The target is a MerR family transcriptional regulator from Actinomycetes: MLGAFETVLASPPAARPAPRRSARIGEVAALVGVRTSQLRLWEERGLLRPGRTPGTKYRVYDEAELRAAQVVALLRRGAYPFEIIEAVLGELRTTGSAQRVRAELGRREQELHARSLRRLRGSAALHDYLGDRGAAR

The starting design is a 90-residue minibinder: QELLDNPEDPLAAIAFYLSDGNKKAINRMVRLTRKIIKKFSKKEKKDFVKFVRKLAKDQGVDLEELYREHVEDFVRDKNGNVVGVKERKQ

Predicted structure:
């Protein structure tokens, strides 16, 4: 369940033939499985801070910022609010330690598991709402 | 925001969360729910939107963030109503 998350936090992607150590927004989007508009939204919200090339001003993601984008992508799949992700990224950037980030998310691992149960209850609430209004007609 | 005042838009957004991003499940949820809410009065549609906003809040989910992230995946009919979402290749 969180194995892919721990892999992202624990290992830099040094072992595979890879894109440059810095990457442009299209390459990052492809790597993390999102659209470039999602990366731009995350930057707008303060979650990502890519550099810019001199002169041309293209966004450039260094290795640390690529890792940050991977973390955001994983957590946004769970719909964690941007505020929570901002706190996690703050720990990552301050400590550089996957262990410290994992520790901060330790209770959130239980919440992530409980989120699946909450999703089921949310779906049931939607069904109940629609049944009450739909069936009565 | 104005974008979330139509019932299909917040429905599609919350469906991304409830279905954990599974595009086929999202489409099924949207399609089935639309059959019911299309028959709603104007008042009932507003009440449904309020319900979806409360559902998102109770889930700890920011509905507008979900909407902005996924709106490019929404499929709309000629009247602008969301009727589904683009499915992933595979």
């Amino acid at each position: 369940m969180l194995g892919a998350f721990e892999t992202v936090l624990a290992s830099p992607p040094a072992a595979r033939p890879a894109p440059r150590r810095s990457a442009r927004i299209g390459e990052v989007a492809a790597l993390v499985g999102v659209r470039t508009s999602q990366l731009r939204l995350w930057e707008e919200r303060g979650l990502l801070r890519p550099g810019r090339t001199p002169g041309t001003k293209y966004r450039v993601y260094d290795e640390a910022e690529l890792r940050a984008a991977q973390v955001v992508a994983l957590l946004r799949r769970g719909a964690y609010p941007f505020e929570i992700i901002e706190a996690v990224l703050g720990e990552l950037r301050t400590t550089g330690s996957a262990q410290r980030v994992r520790a901060e998310l330790g209770r959130r691992e239980q919440e992530l598991h409980a989120r699946s149960l909450r999703r089921l209850r949310g779906s049931a609430a939607l069904h109940d709402y629609l049944g009450d209004r739909g069936a009565a007609r | 925001q104005e974008l979330l005042d139509n019932p299909e838009d917040p429905l599609a957004a919350i469906a991304f969360y409830l279905s954990d991003g599974n595009k086929k499940a999202i489409n099924r949820m949207v399609r089935l729910t639309r059959k019911i809410i299309k028959k709603f009065s104007k008042k009932e549609k507003k009440d449904f939107v309020k319900f979806v906003r409360k559902l998102a809040k109770d889930q700890g989910v920011d509905l507008e963030e979900l909407y902005r992230e996924h709106v490019e995946d929404f499929v709309r009919d000629k009247n602008g109503n969301v009727v589904g979402v683009k499915e992933r290749k595979q």

The site has two main parts. One target helix presents G122, A125, L126, Y129 and L130, flanked by arginines, to the binder's first three helices. A second target patch, where R35, R45 and R76 accompany L41, W42 and F82, meets binder helix 4. All structures and outcomes here are computed rather than measured.

Each variant is made from the parent sequence, meaning the best design so far, and compared with it. Residues belong to the binder unless marked as the target's.

Where would you sort F40Y+F51R+Q59H+E65K: predicted stronger binder, weaker binder, or no change? Much weaker, with no reliable pose to inspect. In the parent, F51 on helix 3 rests against target A125, L126 and Y129, while E65 on helix 4 pairs with target R76. Burying a charge and reversing a salt bridge could each hurt, though the four substitutions cannot be separated.

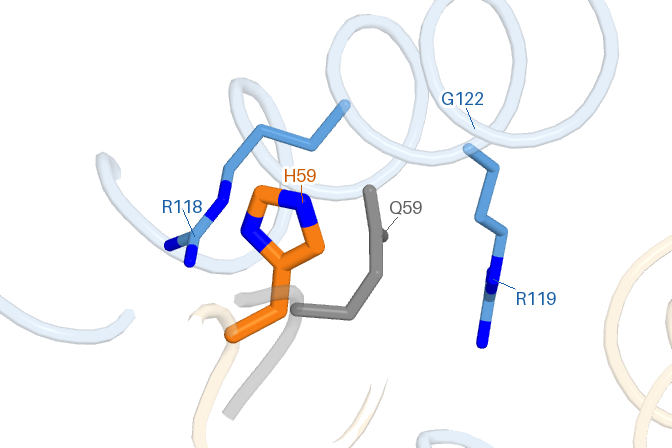
Q59H overlaid on the parent's pose, with the old side chain gray, the new one orange, and target R118, R119 and G122 blue. Only one of the repeated predictions is pictured each time, with dashes for its possible hydrogen bonds; a bond that most other predictions lack is treated as absent in the text.

Is Y17H+L55F+E65D a predicted improvement over the parent sequence? No, it is a step backward. On helix 1, H17 keeps touching target R119 but loses the backbone hydrogen bond and the contact with target A79. The shorter D65 switches its salt bridge from target R76 to R45. F55 still meets target G122 while L18 no longer does, perhaps because the ring crowds that spot.

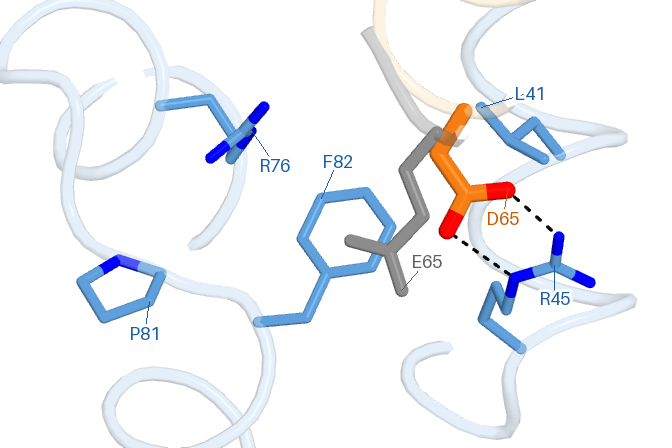
E65D among target L41, R45, R76, P81 and F82.

A colleague expects Y17M+E44R+F48V+F51Y to bind more poorly than the parent; do the predictions agree? Yes, by a wide margin, and the binder cannot be placed with confidence. F48 and F51 normally cover the target's hydrophobic stretch from A125 to L130. Valine offers less surface and tyrosine adds a polar hydroxyl, plausibly spoiling that cover. E44R also removes the acid paired with target R137.

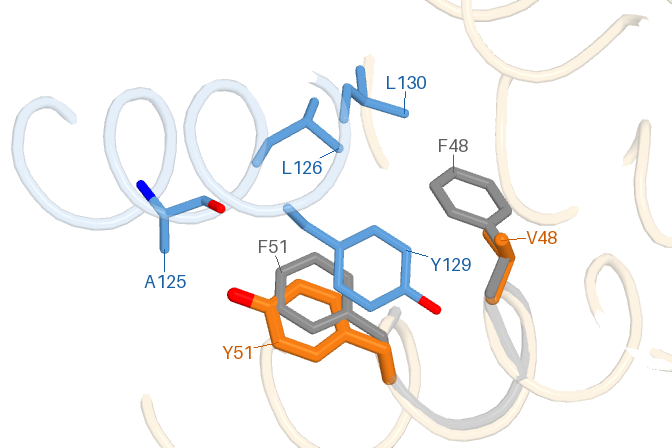
F51Y and F48V overlaid on the parent's pose, beside target A125, L126, Y129 and L130.

Would E44K+E72R+D73N be expected to bind more weakly than the parent, or more strongly? Probably neither; they come out roughly equal, and the parent stays. K44 trades the salt bridge with target R137 for a hydrogen bond to the backbone of target R133. Positions 72 and 73 release target R35, the pose shifts, and E65 loses target R76. These salt bridges seem dispensable, at least in the shifted pose.

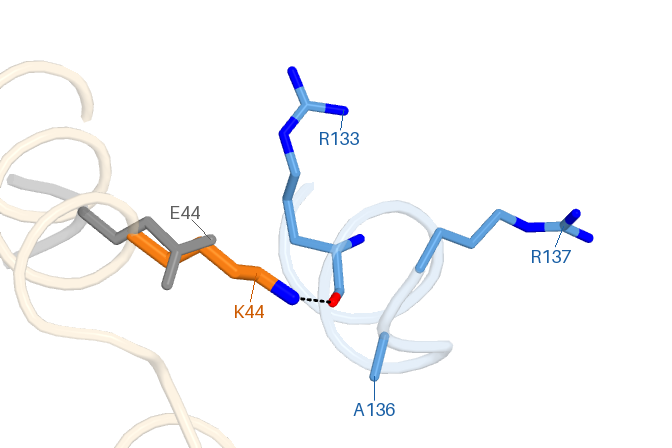
E44K near target R133, A136 and R137.

Does predicted binding rise after L18P+L55I+E69K? No, it falls steeply, leaving no dependable pose. E69 on helix 4 ordinarily pairs with target R76 and hydrogen-bonds to target W42, roles that lysine is ill suited to fill. L18 and L55 both lie against target G122, and proline may also distort helix 1, so there are several suspects.

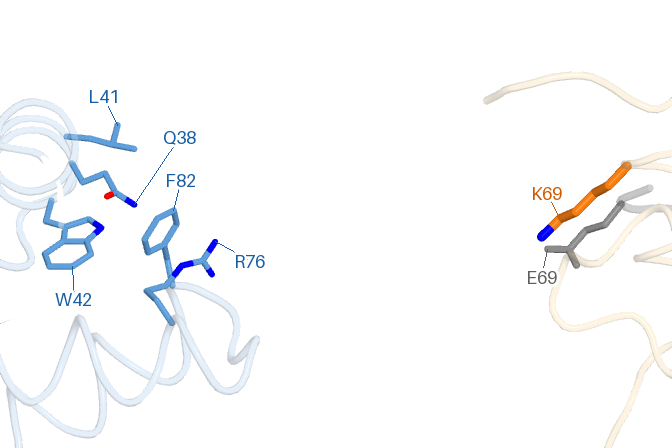
E69K among target Q38, L41, W42, R76 and F82.

How about Y17W+L18Y+L66F+E69I: good idea or bad for modelled binding? Bad; predicted affinity drops sharply, and no convincing complex emerges. Isoleucine cannot supply the polar bonds of E69. The larger rings may also fit poorly near target A79, R119 and G122, although this is only an inference from the parent's contacts.

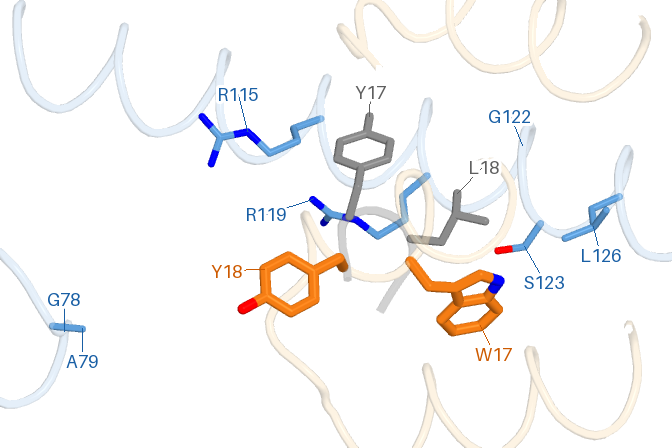
Y17W and L18Y near target A79, R119, G122 and L126.

Which bin suits F40W+E44K+F48L+R68G: stronger, weaker or unchanged predicted binding? Weaker. The loop residue W40 gains contacts with target Y129 and L130, but L48 loses target L126 and the backbone hydrogen bond to target Y129. K44 gives up target R137, and G68 drops the salt bridge with the target's own E44. Extra packing from the loop apparently fails to offset the losses.

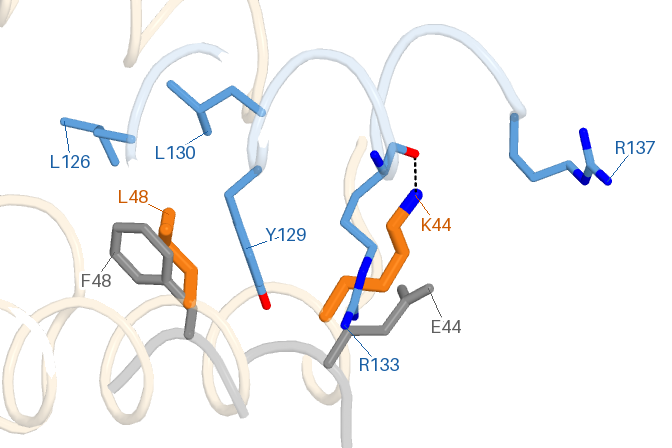
F48L and E44K beside target L126, Y129, L130, R133 and R137.

Does L3F+A25L+E44D+K54E improve on the parent's computed binding? No, it is on par, and is not carried forward. Positions 3, 25 and 54 make no lasting contact with the target before or after. D44 pairs with target R133 in place of R137, suggesting that this edge of the site accommodates either acid.

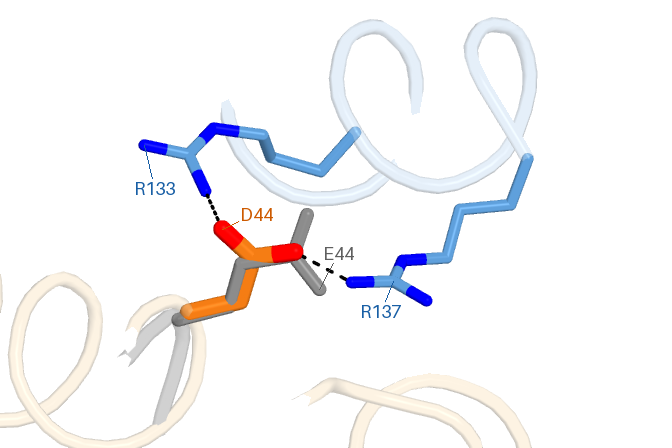
E44D with target R133 and R137.

Is it true that D20E+H70N+E72I is predicted to bind more poorly than the parent? Yes, far more poorly, with its placement uncertain. The loop residue D20 had paired with target R119, and an extra methylene may upset that geometry. H70 only grazed the target. Isoleucine removes the charge that E72 offered target R35, but an earlier variant tolerated losing that pair, so the cause remains open.

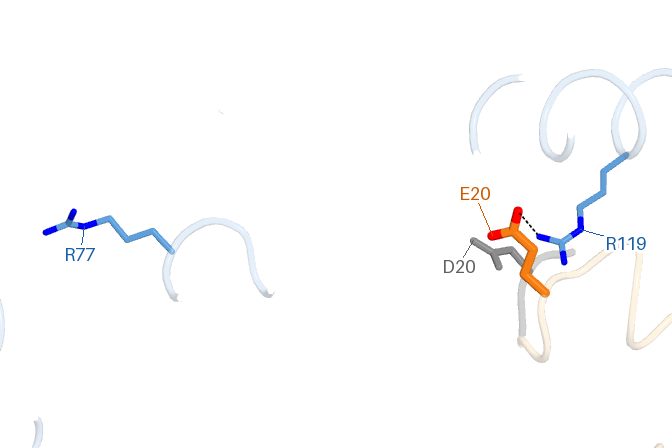
D20E with target R77 and R119.

Should we expect L18I+T33P+K39A+L55F to bind more weakly or more strongly? More weakly, most likely. I18 moves from target G122 to R119 and S123, and Q59 loses its hydrogen bond to the backbone of target R118. P33 still touches target L130 but may strain helix 2. This is another setback involving L55F, though again in company.

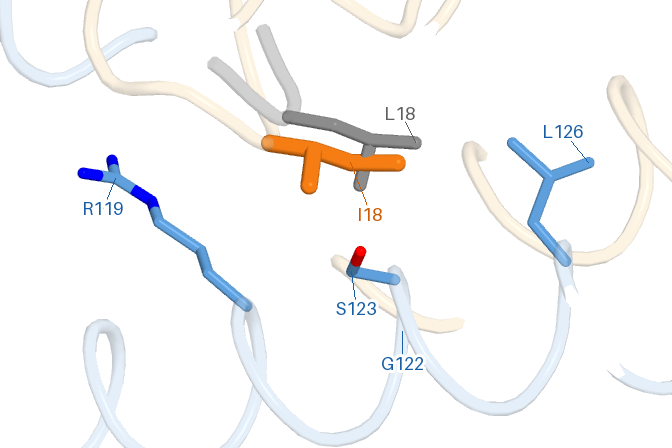
L18I beside target R119, G122, S123 and L126.

Can you determine whether computed binding rises after F16Y+T33I+K38S+R68E? Yes, it rises, and this variant becomes the parent sequence. R68 had paired with target E44 but sat close to the like charge of target R45. E68 turns that repulsion into a salt bridge and also leans on target L41. On helix 2, the more hydrophobic I33 reaches target L126 as well as L130, while M29 loses target L126. Y16 and S38 make no steady contact, so positions 33 and 68 are the likelier contributors.

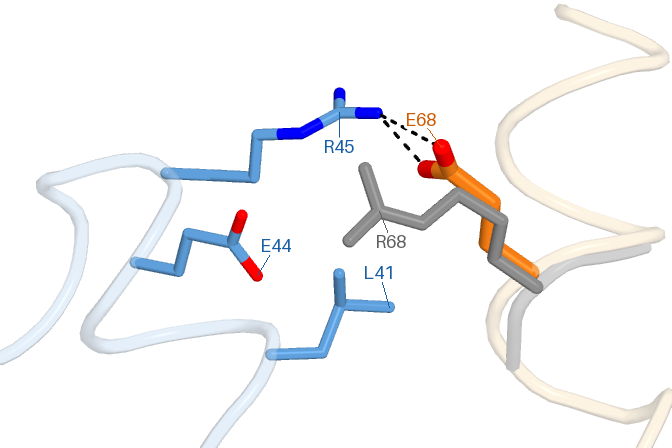
R68E with target L41, E44 and R45.

What about Y17F+F51G+D58E: a good or bad move for predicted binding? A very bad one, yielding no trustworthy pose. Glycine removes the whole ring that covered target A125, L126 and Y129, and may loosen helix 3. That looks more disruptive than losing the hydroxyl of Y17 or lengthening D58, which only brushes target R118.

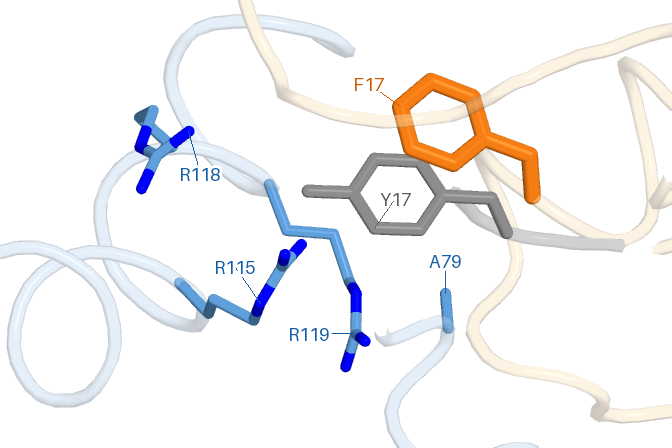
Y17F overlaid on the parent's pose, near target A79, R115, R118 and R119.

Would you file L3D+E65D+H70L+E72G under stronger, weaker or unchanged predicted binding? Far weaker, and the complex is too uncertain to read. In this parent, E65 pairs with target R76, rests on target P81 and F82, and hydrogen-bonds to the latter's backbone. Aspartate may be too short to do all this, while glycine at 72 removes a partner for target R35 and could destabilize helix 4.

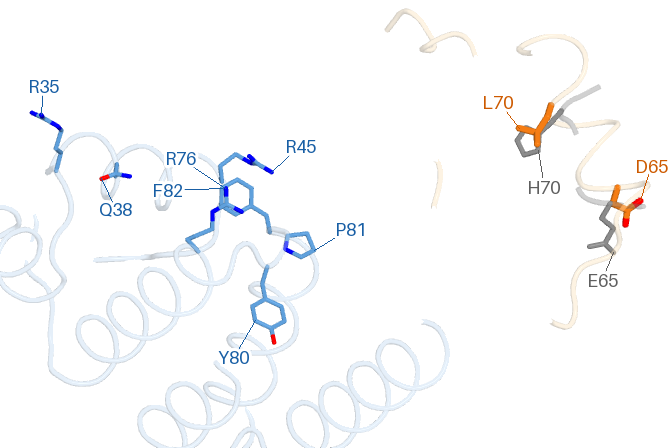
E65D and H70L near target R35, Q38, R76, P81 and F82.

Is D20T+I33P+F51M+H70I an improvement in modelled binding? No, it is a large step backward, without a credible pose. Threonine cannot form the salt bridge with target R119, proline interrupts helical hydrogen bonding, and methionine replaces a flat ring with a flexible chain beside target L126 and Y129. Any of these could contribute.

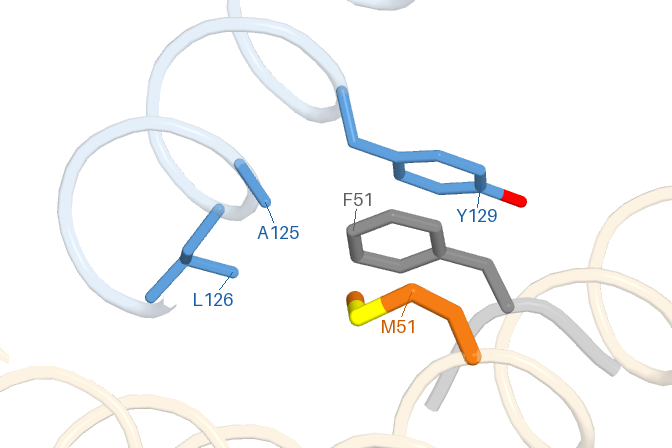
F51M against target A125, L126 and Y129.

Suppose a colleague thinks L66F+E68M+E69L weakens binding; does the computation bear that out? Yes, predicted binding is far weaker. F66 gains target A79, but M68 abandons target L41 and R45 for R35. L69 still touches target W42 and R76, yet makes neither the hydrogen bond nor the salt bridge. Hydrophobic contact seems a poor replacement for acids on this arginine-rich patch.

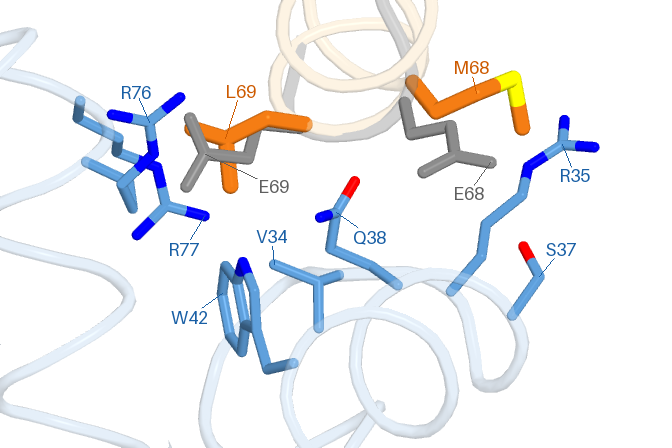
E69L and E68M, with the parent overlaid on the new pose, near target R35, Q38, W42 and R76.

Would D5N+I14L+K23E be predicted to bind more weakly than the parent, or more strongly? More strongly, and it becomes the parent sequence. N5 and L14 have no steady target contact, whereas E23 on helix 2 forms a salt bridge with target R35 that lysine could not. Elsewhere, D20 gains target R77, and E69 and H70 engage target Q38, although E72 loses its pairing with target R35. Better charge matching is a plausible explanation.

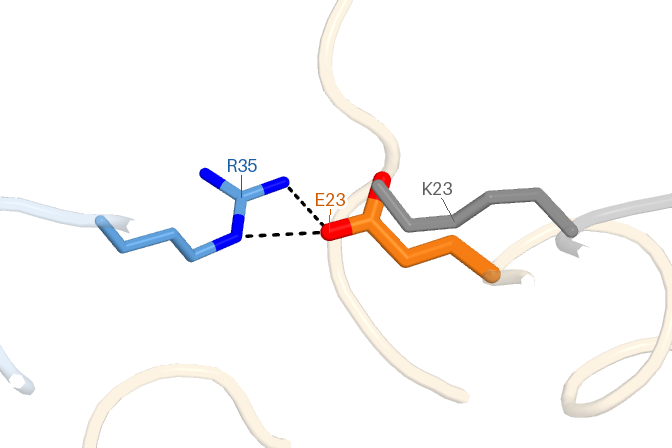
K23E with target R35.

Does expected binding go up after Y17D+A25F+N27S? Yes, it rises, and all three substitutions are kept. D17 gives up tyrosine's packing against target A79 and R119, but retains the backbone hydrogen bond to that arginine and adds a salt bridge with it. D20 also gains a backbone hydrogen bond to target R77. The new charge pair may explain the gain, though F25 and S27, which lack steady target contacts, could help indirectly.

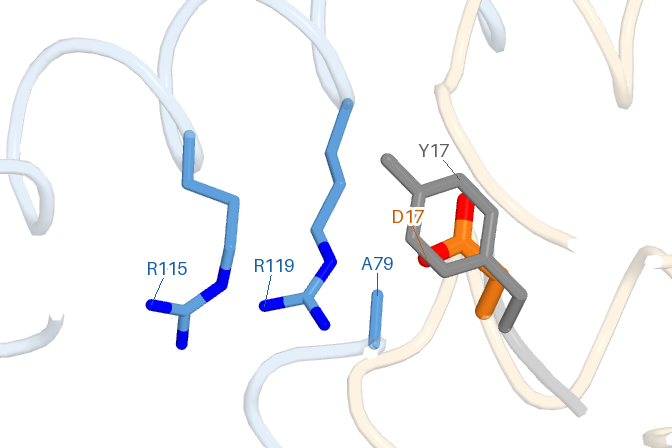
Y17D near target A79, R115 and R119.

And I33V+G60Q+E69L: good idea or bad for computed binding? Bad; predicted binding drops a long way, and no reliable pose remains. Leucine cannot reproduce the hydrogen bonds from E69 to target Q38 and W42, or its salt bridge with target R76. Valine also trims the side chain facing target L126 and L130, and G60Q may constrain a loop, so the blame may be shared.

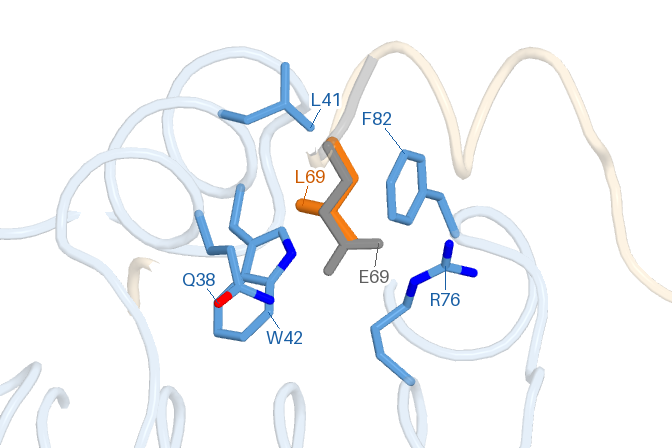
E69L overlaid on the parent's pose, among target Q38, L41, W42, R76 and F82.

The best design overall carries D5N+I14L+F16Y+Y17D+K23E+A25F+N27S+T33I+K38S+R68E. It is predicted to bind far better than the starting design, with a confidently modelled interface.

Its sequence is: QELLNNPEDPLAALAYDLSDGNEKFISRMVRLIRKIISKFSKKEKKDFVKFVRKLAKDQGVDLEELYEEHVEDFVRDKNGNVVGVKERKQ

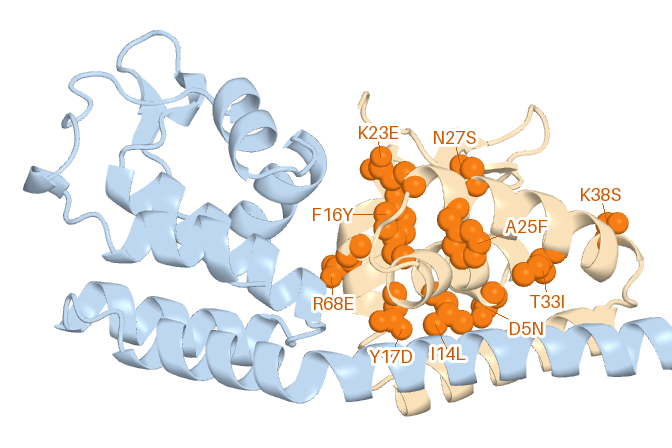
The final complex, with the target pale blue, the binder pale orange, and side chains that differ from the start as orange spheres.

For this target, the predictions favor a hydrophobic face together with well-placed acids. I33, I36, F48 and F51 cover the target helix from A125 to L130, with aliphatic side chains at the first two positions and phenylalanines at the others, while leucines at 18 and 55 lie over target G122. Aspartates at 17 and 20 suit target R119, and glutamates at 65, 68 and 69 suit target R45 and R76. E69 looks especially worth keeping, since every variant replacing it fares far worse, although always alongside other substitutions. The acids at 44, 72 and 73 appear more negotiable, and the salt bridge from E23 is absent from the final model.

The predictions discourage prolines in the contacting helices, replacing the rings at 48 and 51, shortening E65, and putting positive or hydrophobic side chains where the central acids of helix 4 meet the target's arginines.